# Editing a nanobody against a Rhodomicrobium hydrolase

Our target is a hydrolase from Rhodomicrobium, or possibly one domain of it: MPSNEASEPLAIPAALSAVRYVARSIPGCAGSIALHGANCQRFAYAVIRHYGCEIADFRSSELWADEVFTQHVNEIEPLDLLFFNRESETYGAHVGVYMGAGLVAHLAKHVGTPTLWTLADFAARPEYANLIGAKRPIRRAAQPSKTVGSV

And here is the nanobody we start from: EVQLQASGGGFVQPGGSLRLSCAASGATFSTNVIGWFRQAPGKEREFVSAIIWNRNDFHYYADSVKGRFTISRDNSKNTVYLQMNSLRAEDTATYYCAWLTGGAGIDKVAYWGQGTQVTVSS

Predicted structure:
Amino acid sequence: MPSNEASEPLAIPAALSAVRYVARSIPGCAGSIALHGANCQRFAYAVIRHYGCEIADFRSSELWADEVFTQHVNEIEPLDLLFFNRESETYGAHVGVYMGAGLVAHLAKHVGTPTLWTLADFAARPEYANLIGAKRPIRRAAQPSKTVGSV
Amino acid sequence: EVQLQASGGGFVQPGGSLRLSCAASGATFSTNVIGWFRQAPGKEREFVSAIIWNRNDFHYYADSVKGRFTISRDNSKNTVYLQMNSLRAEDTATYYCAWLTGGAGIDKVAYWGQGTQVTVSS
Repeated sequence: MPSNEASEPLAIPAALSAVRYVARSIPGCAGSIALHGANCQRFAYAVIRHYGCEIADFRSSELWADEVFTQHVNEIEPLDLLFFNRESETYGAHVGVYMGAGLVAHLAKHVGTPTLWTLADFAARPEYANLIGAKRPIRRAAQPSKTVGSV
Repeated sequence: EVQLQASGGGFVQPGGSLRLSCAASGATFSTNVIGWFRQAPGKEREFVSAIIWNRNDFHYYADSVKGRFTISRDNSKNTVYLQMNSLRAEDTATYYCAWLTGGAGIDKVAYWGQGTQVTVSS
């Protein structure tokens, strides 16, 4: 897609690029997802945490209801969490991360490893055809406003 | 089978506003991502904005138009709009609406509408 320079997408972090889909590895499970795999939500949270966002280990319906770490938005921006389902039900929704330029990072069972899909790719599949919502992380992990030592 | 009809272009002074319309018709809405693109003379066609057209409307914008342009749709008219405010000379271009389809992680245009000219000049 031609762009006006400011629309290069974020990349899936290299440390997360080989994570395997494991359905029972949900948010809050112990251990590294690099070693144990992840479901879609756990992977999505690892991506946004890599980019400096703070989020609790919500399941999809808890994330939907959350107003502490995230807010509902309709103007999609990088690092927004996107919910997909066949219908409008938030329980069991597939969660991905908008990376910019129309691209969504996600980890799905039938793919097995992380990938970038376009929003049109999701719309073309019945199980993902309904984009239910977008949740924007509103808390950042603490970053010094200046580096200690100013070096 | 899918047809896109863009309209609403015209001449406007800097700082002015225009609203473009894209009427969509066709048999199947298997992919509900409609976008606006623009092309200035001698330049490549560039992305402006897109709306994801399903039960809820979601949208995104090129950085150059954020805060000035608003994409929306009217369910009853099967029409997508681009409200362009605070227009600048660099917004001068032919504007095209397009139906996007997916494929291997790359957006592709399945159907282009005819262009509508927007000219911003003092």

Let's look at the site, numbering each chain sequentially, without an antibody scheme. The binder's CDR2 lies along target N74 to I76 and reaches the strand residues L119 and L131 to A134. Next door, CDR1 and CDR3 meet a target helix at A120 and D121. Every structure and binding outcome you will meet is computed, not measured.

## V33M and L100I

We begin with two binder residues near target A120: V33 in CDR1 rests against it, and L100 in CDR3 grazes it. With V33M and L100I, the predicted interface is far worse than that of the starting design.

The binder can no longer be placed with confidence. A longer methionine or a differently branched isoleucine may fit poorly, but we cannot separate the two.

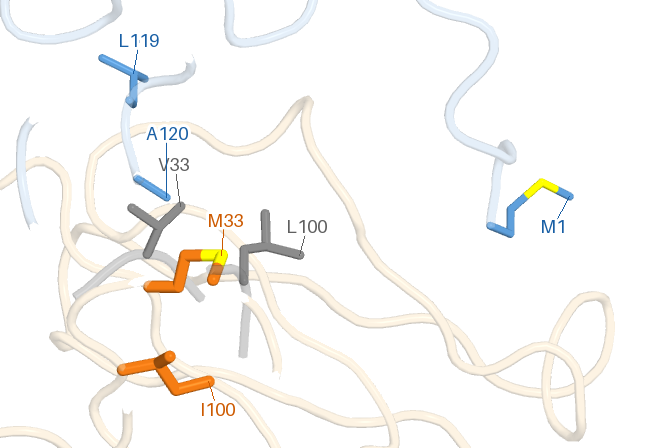
V33M and L100I near target L119 and A120, with old side chains gray, new ones orange and target residues blue. Each close-up shows one of several predicted models, with close polar atoms joined by dashes; only those that persist from model to model count as bonds in the text.

## N54S

Binder N54, in CDR2, brushes target N130 and L131. If you make N54S, predicted binding goes down sharply.

No reliable pose emerges. Serine is still polar, but perhaps too short to stand in for the amide.

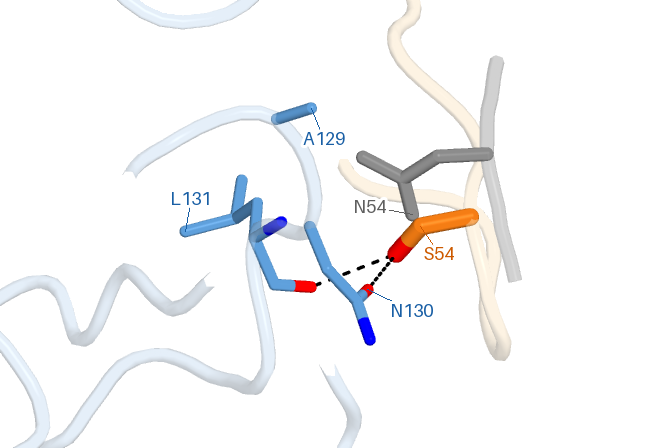
N54S beside target A129, N130 and L131.

## L100Y

Now binder L100 alone, at the fringe of target A120, becomes tyrosine. This design is expected to bind less strongly than the best design so far.

Its placement is uncertain. A rigid aromatic ring may be awkward where leucine fits.

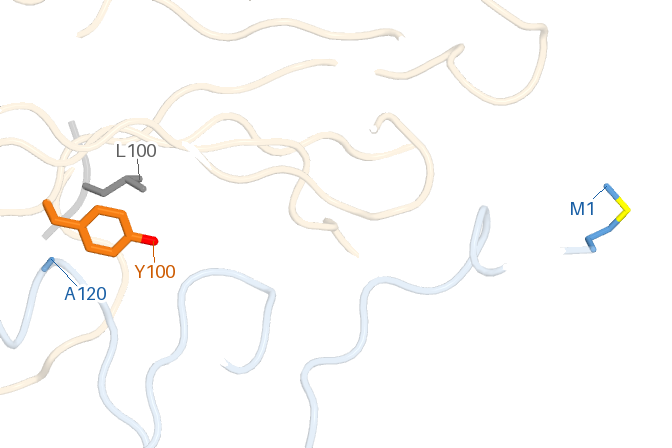
L100Y with target M1 and A120.

## F58I

Binder F58, in CDR2, nestles among target N74, I76 and L131 through A134. With isoleucine here, the design is predicted to underperform the best design so far by a wide margin.

We get no trustworthy pose. Hydrophobicity alone seems insufficient, since isoleucine lacks the ring's broad, flat face.

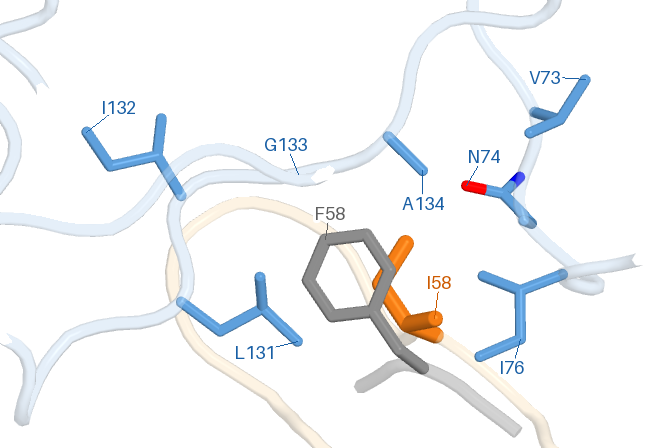
F58I among target N74, I76 and L131 to A134.

## F58R

Next, arginine replaces the same ring in that largely nonpolar patch. The modelled interface is far worse than that of the best design so far.

Again the pose is unresolved. Burying a charge beside target I76 and L131 would probably be costly.

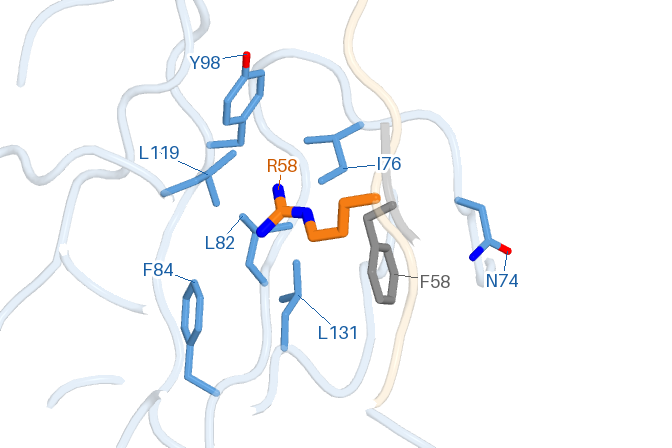
F58R, laid onto the earlier design's pose, near target I76, Y98, L119 and L131.

## I52A and R55K

In CDR2, I52 leans on target L119 and L131, while binder R55 skims target E87, S88 and N130. Make I52A and R55K together, and computed binding falls steeply.

There is no dependable complex to inspect. Alanine gives up hydrophobic bulk, a plausible cause, though the change to lysine may also matter.

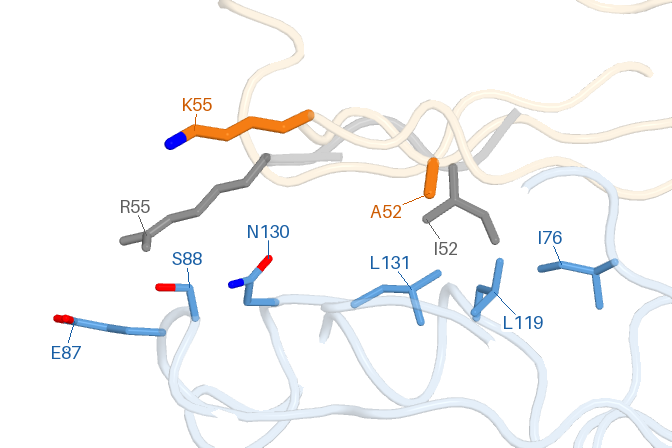
I52A and R55K with target E87, S88, L119, N130 and L131.

## V33D and R55G

Here aspartate replaces the binder's valine against target A120, and glycine removes the lightly engaged arginine. The design is predicted to bind far less strongly than the best design so far.

Its position on the target is unclear. A carboxylate probably suits this nonpolar spot poorly, but neither edit is tested alone.

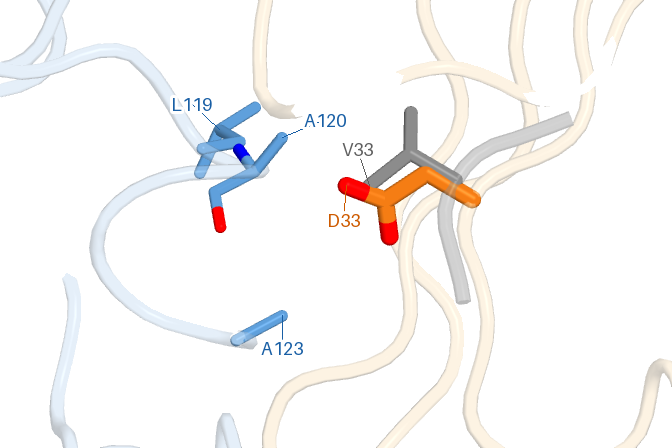
V33D, laid onto the earlier design's pose, by target L119, A120 and A123.

## N56M

Binder N56, in CDR2, only just reaches target I132. N56M roughly matches the best design so far in predicted binding, so we keep the starting sequence.

The methionine grazes target N74, while binder N54 and R55 settle against target N130 and S88, respectively. These shifts apparently add little overall.

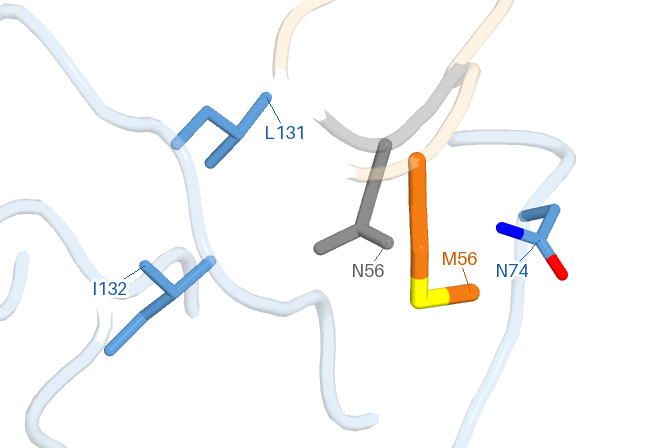
N56M near target N74, L131 and I132.

## A104G

Over in CDR3, A104 makes glancing contact with target D121. With A104G, the predicted interface is better than that of the best design so far, and we carry this edit forward.

The glycine's backbone now hydrogen-bonds to target D121. Losing the methyl group probably lets the loop turn toward it.

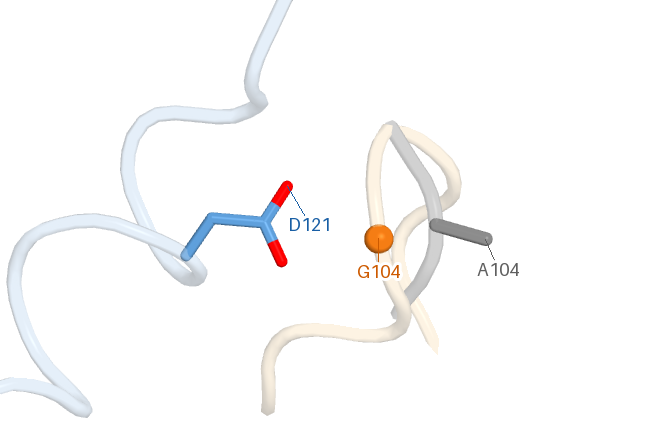
A104G beside target D121.

## D107L

Further along CDR3, D107 sits against target T118 and hydrogen-bonds to it. If you make D107L, predicted binding goes up, so this edit joins A104G.

Leucine merely brushes T118. Binder H59 gains a hydrogen bond to the backbone of target N74, while binder R55 loses a salt bridge to target E87 and a hydrogen bond to S88. Removing a charge may lower the cost of shedding water, or ease repulsion from target D121.

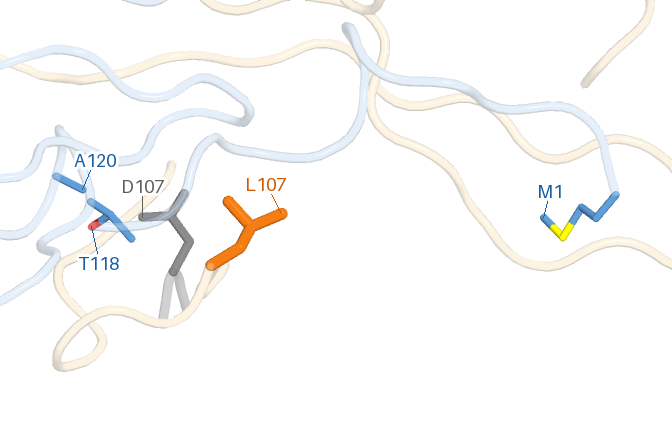
D107L with target M1, T118 and A120.

## F58W and G102Q

This design enlarges the binder's ring beside target I76 and L131, and puts glutamine at binder G102, which skims target A120 and D121. It is expected to bind much more weakly than the best design so far.

No convincing pose results. Tryptophan may be too large, CDR3 may need its glycine, or both.

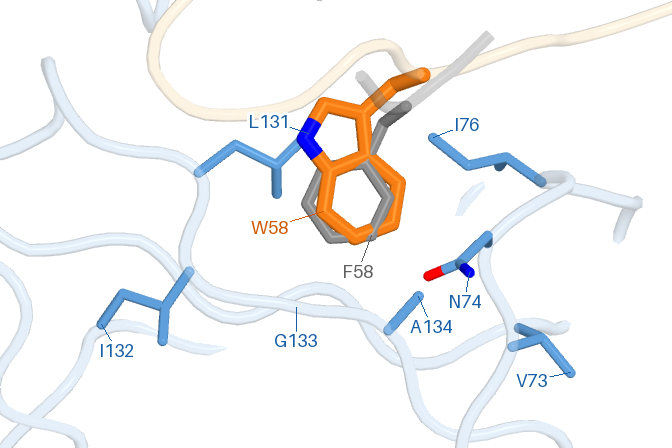
F58W among target N74, I76 and L131 to A134.

## N54M

By now, binder N54 hydrogen-bonds to the backbone of target L131. In the prediction, N54M falls far short of the best design so far.

The binding arrangement is uncertain. Methionine cannot donate that bond and serine may not reach, so both edits suggest a need for asparagine's amide.

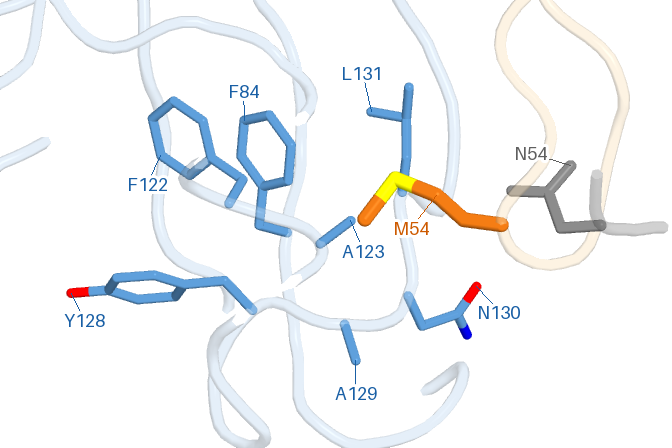
N54M near target Y128, A129, N130 and L131.

## I106Y

Binder I106, in CDR3, lightly touches target T118. With I106Y, the computed interface is far worse than that of the best design so far.

Tyrosine touches T118 just as lightly, and binder L107 now presses against that threonine. These contacts do not explain the drop.

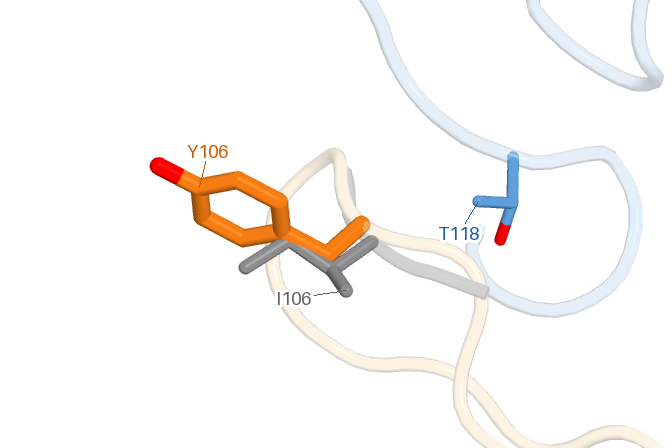
I106Y beside target T118.

## L100F

We return to binder L100, still at the edge of target A120. Put phenylalanine there, and predicted binding drops a long way.

The pose is doubtful, as with tyrosine. That points to the ring, more than tyrosine's hydroxyl, as the likely difficulty.

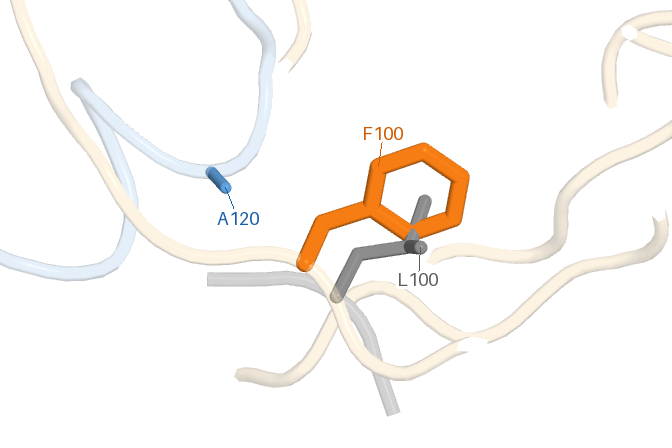
L100F next to target A120.

## L107K

Binder L107, which grazes target T118, now becomes lysine. This design is modelled as binding far less strongly than the best design so far.

Lysine finds no lasting partner, and CDR2's contacts shift. Binder I52 and N54 lose their hold on target L131, and binder R55 gains a hydrogen bond to target S88. A backbone bond to target N74 passes from binder N56 to D57. Since leucine beats both aspartate and lysine, this position seems to prefer an uncharged side chain.

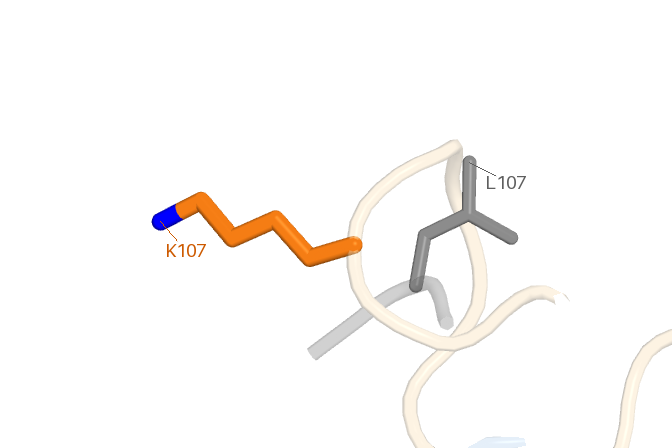
L107K, with the old binder laid onto the new pose and no target residue close enough to draw.

## V33I and R55G

At this point binder V33 rests on target L119 and A120, while binder R55 has no consistent contact. With V33I and R55G, the design is predicted to outperform the best design so far, and we keep both edits.

Isoleucine retains valine's contacts and adds target A123; the glycine stays unengaged. Binder T31 now lies against target A123 and A124. Binder D57 gains a backbone hydrogen bond to target N74, while binder N56 and H59 each lose a bond to it. Fuller packing on the helix is a plausible reason, though R55G may contribute.

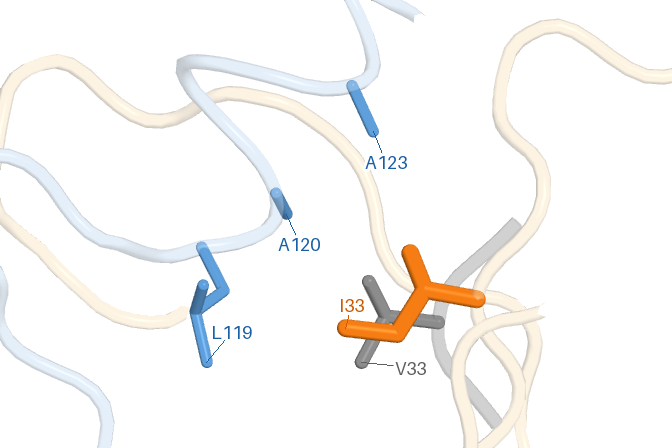
V33I against target L119, A120 and A123.

## V33I, R55G, A104G and D107L together

The best design overall carries these four edits and is predicted to bind far better than the start, with a confidently modelled interface: EVQLQASGGGFVQPGGSLRLSCAASGATFSTNIIGWFRQAPGKEREFVSAIIWNGNDFHYYADSVKGRFTISRDNSKNTVYLQMNSLRAEDTATYYCAWLTGGGGILKVAYWGQGTQVTVSS

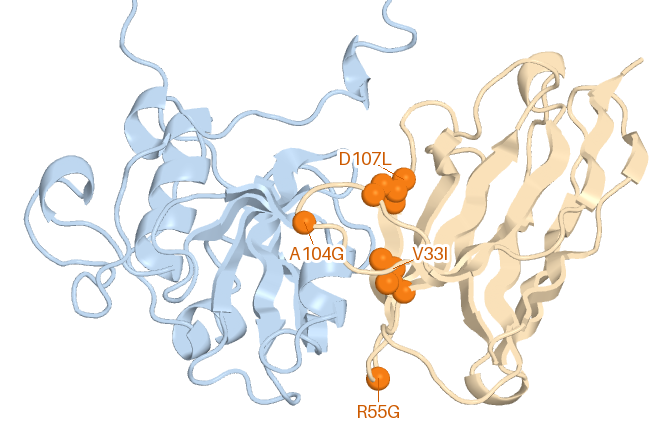
The whole final complex, with the target pale blue, the binder pale orange and side chains that differ from the start as orange spheres.

So what does this target want from a binder? In CDR2, the predictions favor phenylalanine at 58, asparagine at 54 for the backbone of target L131, and probably isoleucine's bulk at 52. Binder H59 pairs its backbone with target N74 and I76, and framework Y60 and Y61 add packing, though no edit tests those three.

Along the target helix, the predictions favor a branched hydrophobic residue at binder 33, with isoleucine faring best in the company of G55. They also favor glycine at 104, within a run of glycines whose backbones bond to target D121, and leucine at 100 and 107.

They disfavor charge at binder 58, 107 and probably 33, and aromatic rings at 100 and 106. Notice that those last two positions hardly touch the target: even a light contact can come with a narrow choice of side chain.